# Reshaping a nanobody against an AIG1-type G domain

The target is an AIG1-type G domain-containing protein from Cyprinoidei.

Target sequence: MEEDLRIVLLGKTRSGKSSSGNTILGRNVFIVSNYAGPTTRQCLKERTTTGANDISVIDTPGLFHTAMSEKHLKAEIEKSLQMSAPGAHVFLLVIRLGRFTEEEKNTVKWIQENFGEDVKRFTMLLFTGADHLNKPLEEFLQENHELQTLVADYEGRYHAFNNVENNDQAQVNELLEKINNSVVEINKGYYTTEMFKKTQRKTFMIKLLKIIGVLTLTYVLYKKGRFWQKVTYICKQSY

Starting nanobody, numbered sequentially along the chain: QVQLQESGGGLVQAGGSLRLSCAASGNTISTSVMGWYRQAPGKEREFVAAIPWDGSTKYADSVKGRFTISRDNAKNTVYLQMNSLKPEDTAVYYCASLIGTYWGQGTQVTVSS

In silico complex, binder last:
């Protein structure tokens, strides 16, 4: 009854996230669009129908989608984590090659801030769009210092998909082997909705403490300013 | 073709120190993300530390504050300084390029209690 592996897809709009889900499942169940405008507005869970492993894939809304507020996005992420109950074994952070911009870097930062530091050990990078490169993938990665740093941040846990040839079982089997060896067997556990909620509460508390700190500093500077005003006033009257 | 040769492993008492070295040949490491992994008996190979081209460092939680990764690009060599060693650190240590699957042959580190 319970799946052998529960995968949650994360990524920016147009990263190849939903296409990668279809490649993993070996069938076209997630809607994919090449046009501007959102295709994934709600989380969807799909499950393998054949094969040796019982795998579920949860597709999420694209991060930083302009038609969706941050509050709505967080609600959908929480829903995706509930769909992955008792928890997600792995997150695939999908990144389209050739378009690693400030927006993609902000996506990575947003995930760490909102999911917490522990999310990294449950996360593997999944690069898409390698078929559009004019050189081998690994040569491209070695020439891109920002992607090198990203790979190091995720402890070398990465894989690449060619979603044009989504019937290629070899790339899927290799991904599943990497997930098992570098994530599932290392962690012996999963990322839960409670872990996400705990991070949300911690992030809120940190923001509150920073606001209190700014207000305290502002008050101190205000009091210091009034002290010097009084000193100046006294000196002018002594004249 | 990049080849990686580890050295510096051995037997050490708990609380002791070792320095592992990884000499690279066939290509320069100055533009690569280099790292160390380890494999204890009956366990999967696990990440220990990484050093990207810019010298920033990343560490597994289990070794933070005790291990230091560094590189000497002139010698085409990566180092792992291991301090305050524990019996749990006993493993075969592998030098690796994190981009591309290039591994050394490994060097045994044994920490006695």
């Amino acid at each position: 009854m319970e799946e052998d592996l529960r995968i949650v897809l994360l990524g920016k709009t147009r990263s190849g996230k939903s296409s990668s889900g279809n490649t993993i499942l070996g069938r076209n169940v997630f809607i994919v669009s090449n046009y501007a405008g959102p295709t994934t507005r709600q989380c969807l869970k799909e499950r393998t129908t054949t094969g040796a492993n019982d795998i579920s894939v949860i597709d999420t809304p694209g991060l930083f989608h302009t038609a969706m507020s941050e509050k709505h996005l967080k609600a959908e992420i929480e829903k995706s984590l509930q769909m992955s109950a008792p928890g997600a074994h792995v997150f695939l952070l999908v990144i389209r090659l050739g378009r690693f911009t400030e927006e993609e870097k902000n996506t990575v930062k947003w995930i760490q801030e909102n999911f917490g530091e522990d999310v990294k050990r449950f996360t593997m990078l999944l690069f898409t769009g390698a078929d559009h490169l004019n050189k081998p993938l690994e040569e491209f990665l070695q020439e891109n210092h920002e992607l090198q740093t990203l790979v190091a941040d995720y402890e070398g846990r990465y894989h690449a998909f060619n979603n044009v040839e989504n019937n290629d079982q070899a790339q899927v089997n290799e991904l599943l082997e990497k997930i098992n060896n570098s994530v599932v067997e290392i962690n012996k556990g999963y990322y839960t909705t409670e872990m996400f909620k705990k991070t949300q509460r911690k992030t809120f508390m940190i923001k509150l403490l920073k606001i209190i700190g700014v207000l305290t500093l502002t008050y101190v500077l205000y009091k210091k300013g009034r002290f010097w005003q009084k000193v100046t006033y006294i000196c002018k009257q002594s004249y | 073709q990049v080849q990686l040769q580890e050295s510096g492993g051995g037997l050490v008492q708990a609380g002791g120190s070792l320095r592992l070295s990884c000499a690279a040949s066939g290509n320069t490491i100055s533009t690569s993300v280099m790292g160390w992994y380890r494999q204890a008996p009956g366990k999967e190979r696990e990440f220990v530390a990484a050093i990207p081209w810019d010298g920033s460092t990343k560490y597994a939680d289990s070794v933070k504050g005790r291990f230091t990764i560094s590189r000497d690009n002139a010698k085409n060599t990566v180092y792992l300084q291991m301090n305050s060693l524990k019996p749990e650190d006993t493993a075969v240590y592998y030098c690796a390029s994190l981009i591309g699957t290039y591994w050394g042959q490994g060097t045994q580190v044994t920490v006695s209690s």

All structures and outcomes described here are model predictions, and none comes from an experiment.

## The CDR1 and CDR3 loops

The first candidate combines S32F in CDR1 with D54G in CDR2, and it is inferior to the starting nanobody by the score. Binder Ser32 only grazes target Gln148, whereas Phe32 rests against target Gln142. Binder Asp54 lightly touches target Thr149, and glycine keeps no steady contact. Nearby, binder Trp53 gains a backbone hydrogen bond to target Gln148, but binder Val33 loses its packing on target Ala152. That loss, or the flexibility glycine brings, may outweigh the gains, though neither replacement can be blamed alone.

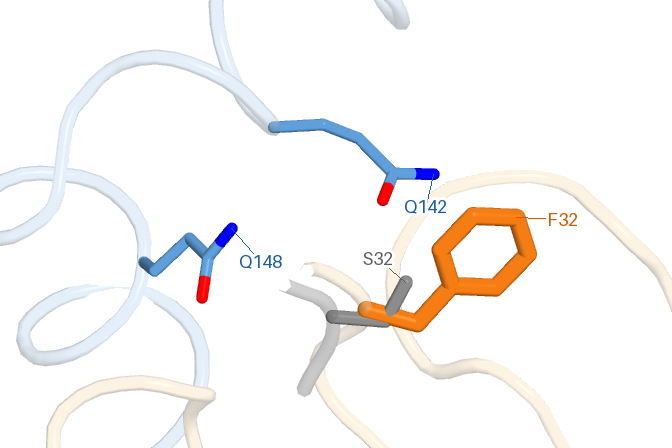
S32F near target Gln142 and Gln148, with the old side chain in gray, the new one in orange and target residues in blue. In every panel, a dashed line is a polar contact in that particular model; a bond that most other predictions lack is treated as absent in the text.

Pairing L98W with G100N in CDR3 gives a candidate that is far inferior by the score. In the parent sequence, Leu98 packs against target Gly156, and the backbone of Gly100 hydrogen-bonds to target Tyr158. The model cannot place the new candidate with confidence. Both replacements add bulk where the loop lies close to the target, so crowding is a plausible cause.

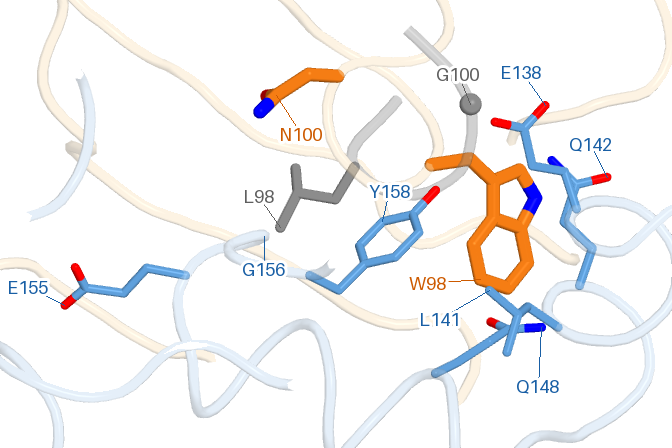
L98W and G100N laid onto the earlier design's pose, beside target Glu138, Leu141, Gln142, Gln148, Glu155, Gly156 and Tyr158.

With T31N alone, the candidate is superior by the score. Binder Thr31 makes a backbone hydrogen bond to target Gln148. Asn31 keeps that bond and adds one to target His145. The asparagine amide reaches farther than the threonine hydroxyl and can both donate and accept hydrogen bonds, which probably suits this polar, helical surface. T31N becomes part of the parent sequence.

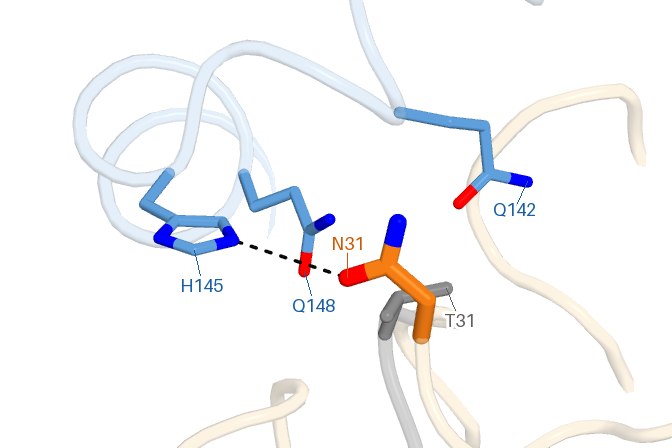
T31N in CDR1, with target Gln142, His145 and Gln148.

Next come S32Y and L98F, which together are far inferior by the score. Binder Ser32 brushes target Gln142 and Gln148, and binder Leu98 sits on target Gly156, but with the aromatic rings in place no reliable pose emerges. Both candidates with an aromatic residue at binder position 98 lose their pose, hinting at limited room there, although each carries another replacement.

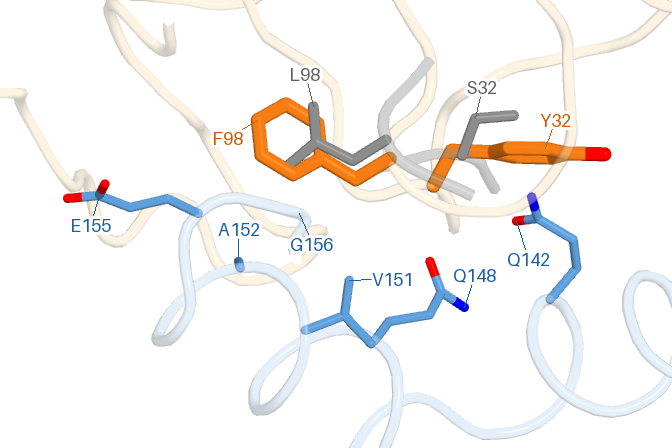
S32Y and L98F, with target Gln142, Gln148, Val151, Ala152, Glu155 and Gly156.

The replacement I99L leaves the candidate far inferior by the score. Binder Ile99 packs against target Glu138, Leu141, Gln142, Gln148 and Val151. Leu99 retains only Val151, and the neighbouring binder Gly100 loses its backbone hydrogen bond to target Tyr158. Leucine and isoleucine have the same size and similar hydrophobicity but branch at different carbons. Shape therefore seems decisive here, and a poor fit may unseat the adjacent backbone too.

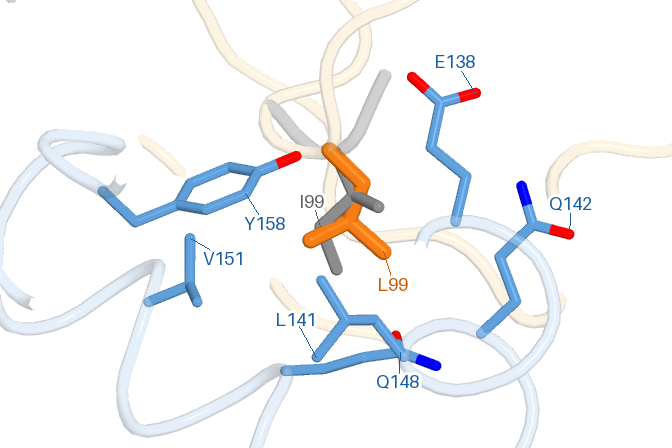
I99L among target Glu138, Leu141, Gln142, Gln148, Val151 and Tyr158.

## CDR2 and the surface around target His145 and Gln148

W53S produces a candidate that is superior by the score. Binder Trp53 lies against target His145 and Gln148, with a backbone hydrogen bond to Gln148. Ser53 preserves that bond and exchanges the packing for hydrogen bonds to both residues. Binder Pro52 also settles against target Gln148, while framework Glu44 loses contact with target Asn181. A small hydroxyl seems to let the loop approach closely while satisfying the target's polar groups. The parent sequence now carries T31N and W53S.

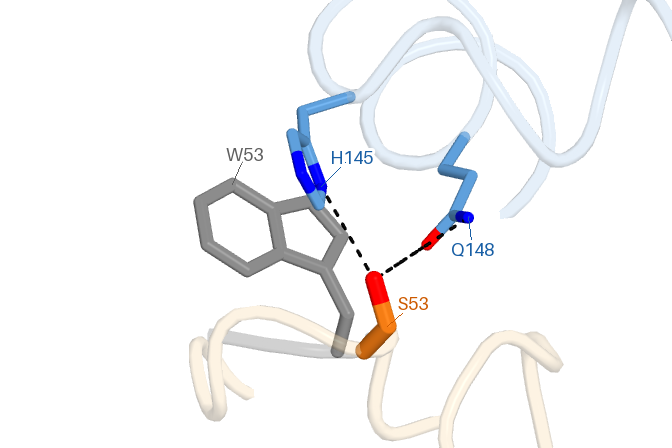
W53S in CDR2, facing target His145 and Gln148.

By the score, a candidate with S53R and T101V is inferior to this new parent sequence. Arg53 keeps the hydrogen bond to target His145 and the backbone bond to target Gln148, and packs on both, but lacks serine's additional bond to Gln148. Binder Thr101 skims target Tyr158, whereas valine has no lasting contact. New hydrogen bonds, from binder Asp54 to target Thr149 and from the binder Ile99 backbone to target Gln142, do not compensate. The long arginine may fit less neatly than serine, but the valine could also contribute.

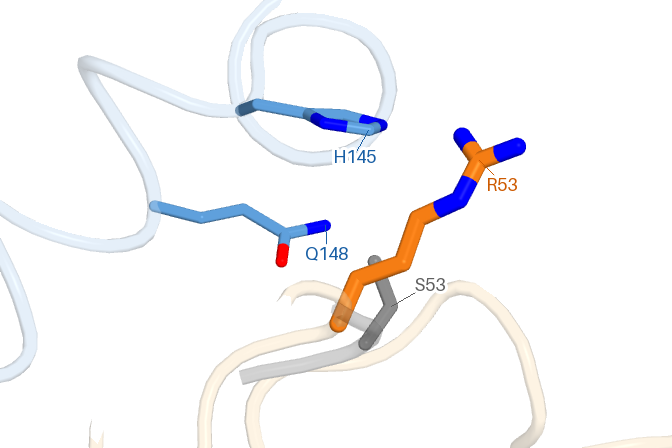
S53R beside target His145 and Gln148.

N31H together with P52Q is inferior by the score. His31 merely brushes target Gln142 and Gln148, giving up the backbone hydrogen bond that Asn31 makes to Gln148. Binder Pro52 packs on target Gln148 and Ala152, while Gln52 instead packs on and hydrogen-bonds to target Thr149. Binder Ser53 loses its bond to target His145 and its backbone bond to Gln148, and binder Ala50 leaves target Ala152. The new polar contact apparently comes at the expense of a more useful network.

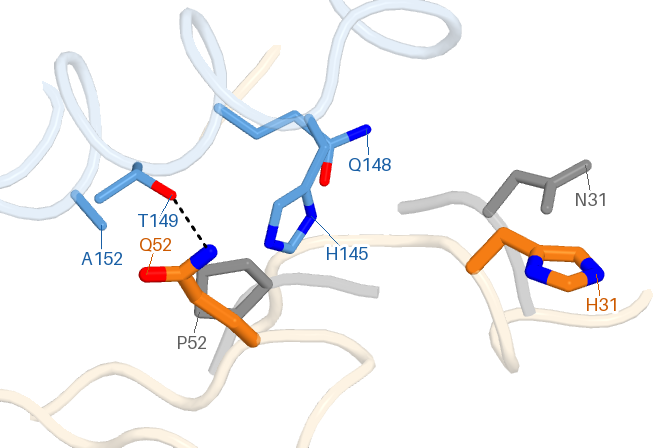
N31H and P52Q, with target His145, Gln148, Thr149 and Ala152.

A candidate carrying S53P and S56F is about level with the parent sequence by the score. Pro53 packs on target His145 and Gln148 without serine's hydrogen bonds. Binder Ser56 grazes target Thr149, and Phe56 finds no steady partner. Binder Ala50 and Pro52 lose their earlier packing, but Pro52 and Asp54 now engage target Thr149, and the binder Val33 backbone bonds to target Gln148. These exchanges may cancel, suggesting that a compact residue at position 53 can be tolerated without a hydroxyl. Neither replacement is kept.

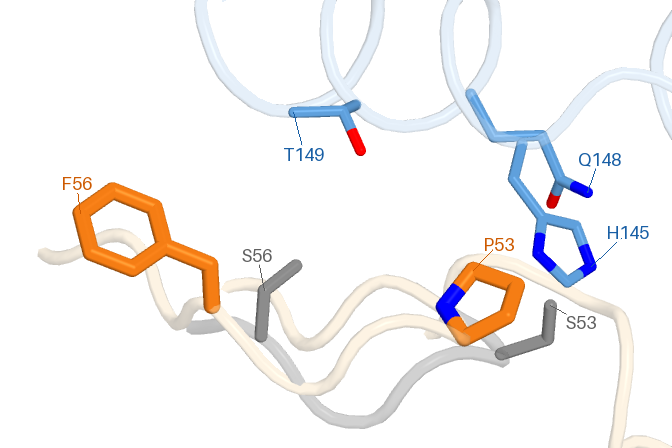
S53P and S56F, with target His145, Gln148 and Thr149.

## Nonpolar side chains in CDR3 and CDR1

Combining L98I with I99F makes no real difference by the score. Ile98 trades leucine's packing on target Gly156 for glancing contacts with target Val151, Gly156 and Tyr158. Phe99 loses isoleucine's contact with target Glu138 but keeps Leu141, Gln142 and Gln148, adds Val151 and Tyr158, and makes a backbone hydrogen bond to Tyr158. Framework Glu44 regains target Asn181. Unlike leucine, phenylalanine spans this patch, perhaps offsetting a looser fit at binder position 98. The parent sequence stays as it is.

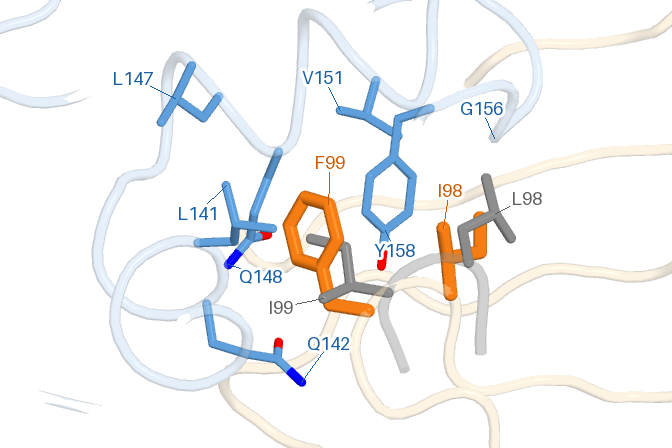
L98I and I99F among target Leu141, Gln142, Leu147, Gln148, Val151, Gly156 and Tyr158.

V33P is likewise on a par with the parent sequence by the score. Proline packs on target Gln148 just as valine does. Binder Asn31 gains packing on target Gln142, and binder Leu98 on target Val151 and Ala152. The contacts do not explain why these additions bring no benefit, and valine stays.

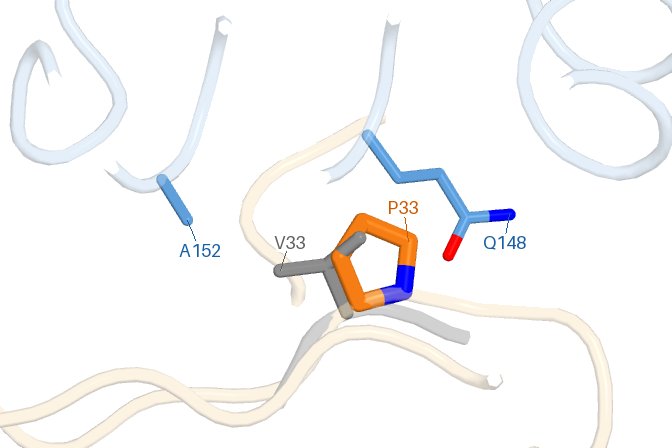
V33P next to target Gln148 and Ala152.

## Binder positions 50 to 53 and their neighbours

The S53F candidate is inferior by the score. Phe53 packs on target His145 and keeps the backbone hydrogen bond to target Gln148, but its ring cannot replace the bonds made by the serine hydroxyl. Binder Ala50 also loses target Ala152, and binder Pro52 loses Gln148. As with tryptophan, a large ring here seems to hold the rest of CDR2 away from the target.

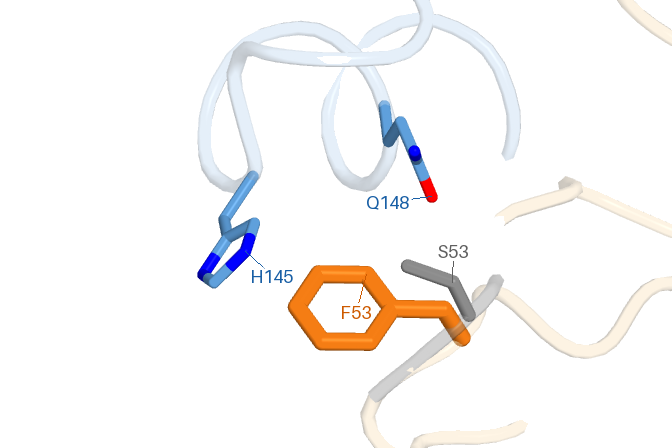
S53F beside target His145 and Gln148.

Introducing P52W gives a result that is inferior by the score. Where Pro52 packs on target Gln148 and Ala152, Trp52 covers His145, Gln148 and Thr149 and hydrogen-bonds to Gln148. The whole pose shifts, however. Binder Asn31 loses its backbone bond to target Gln148, and framework Phe47 comes off target Glu155. Framework Tyr37 moves its hydrogen bond from the backbone of target Glu155 to that of Ala152, now only packing on Glu155, and framework Glu44 meets target Arg121. The indole appears to win local contacts by displacing the rest of the nanobody.

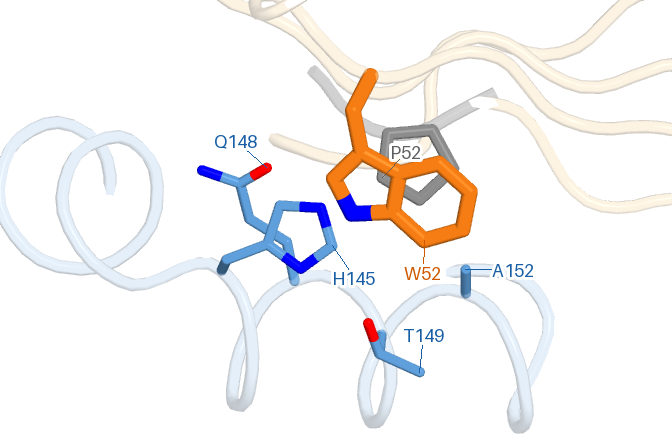
P52W, with target His145, Gln148, Thr149 and Ala152.

A50G and T101F, made together, are inferior by the score. Glycine removes the methyl group with which binder Ala50 packs on target Ala152. Phe101 rests on target Gly156, replacing threonine's faint contact with target Tyr158. The lost packing, a more flexible backbone or the added ring could each be responsible.

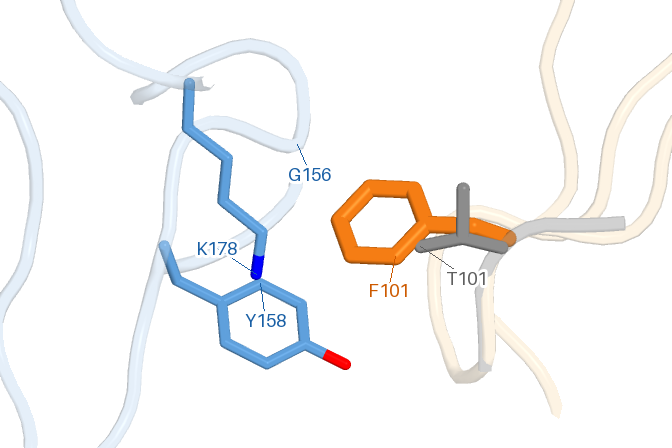
T101F near target Gly156, Tyr158 and Lys178.

The candidate with N31L and P52K is far inferior by the score. In the parent sequence, the Asn31 backbone bonds to target Gln148, and Pro52 packs on target Gln148 and Ala152. After the replacements, the model finds no dependable arrangement of the two proteins. Lysine, like glutamine and tryptophan, may be too large for proline's place, though losing the amide at binder position 31 may matter as well.

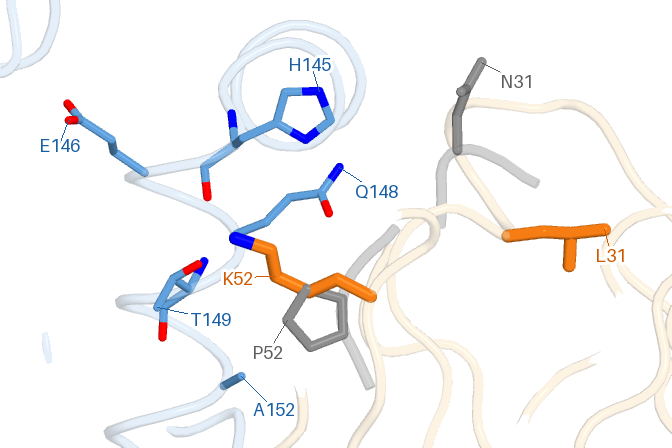
N31L and P52K laid onto the earlier design's pose, near target His145, Glu146, Gln148, Thr149 and Ala152.

## CDR1 and the surface around target Gln142

S32W with V33L yields a candidate that is superior by the score. Binder Ser32 hardly reaches target Gln142, while Trp32 packs against it. Leu33 keeps valine's contact with target Gln148, extends to Val151 and Ala152, and makes a backbone hydrogen bond to Gln142. Binder Ser97 also bonds to target Gln142, although binder Ala50 and Pro52 lose their packing. CDR1 seems to take over nonpolar surface from CDR2. Since other aromatic residues at position 32 appear in inferior candidates, the credit belongs to the pair, and both replacements are kept.

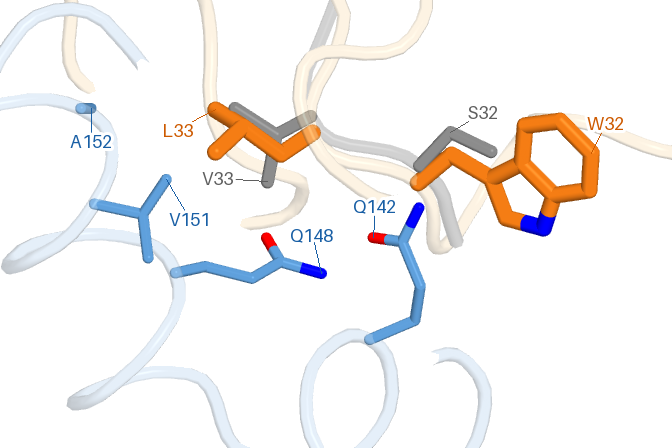
S32W and V33L, with target Gln142, Gln148, Val151 and Ala152.

## What this target wants from a binder

The best design carries T31N, S32W, V33L and W53S. It is far superior to the starting nanobody by the score, and its interface is predicted with confidence.

Final sequence: QVQLQESGGGLVQAGGSLRLSCAASGNTISNWLMGWYRQAPGKEREFVAAIPSDGSTKYADSVKGRFTISRDNAKNTVYLQMNSLKPEDTAVYYCASLIGTYWGQGTQVTVSS

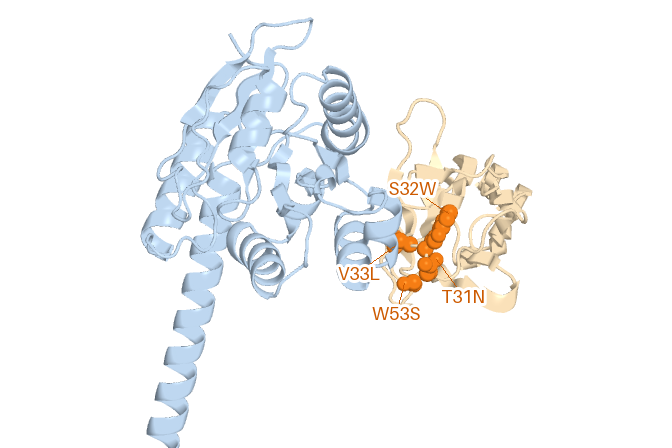
The final complex, with the target in pale blue, the binder in pale orange and the side chains that differ from the start as orange spheres.

The predictions favor a binder centred on the target's helical surface around Gln142, His145 and Gln148. Small polar side chains suit His145 and Gln148: serine at binder position 53 bonds to both, and asparagine is preferred at 31, although only its backbone bond to Gln148 persists in the final model. Larger nonpolar residues work as a pair at 32 and 33, with tryptophan on target Gln142 and leucine reaching target Val151 and Ala152.

In CDR3, the predictions favor keeping Leu98 on target Gly156, Ile99 on target Glu138, Leu141 and Gln142, and Gly100 with its backbone bond to target Tyr158. Phe99 is tolerated alongside Ile98. Framework Tyr37 and Phe47 hold the target loop at Glu155, and framework Glu44 rests on target Glu185.

The predictions disfavor leucine at binder position 99, large aromatic rings at 53 and tryptophan in place of Pro52. Other long side chains at 52 and aromatic ones at 98 also look unfavorable, though they appear only in paired replacements. Added contacts are not enough on their own, and the favored designs gain theirs while preserving the backbone hydrogen bonds to target Gln148, Glu155 and Tyr158.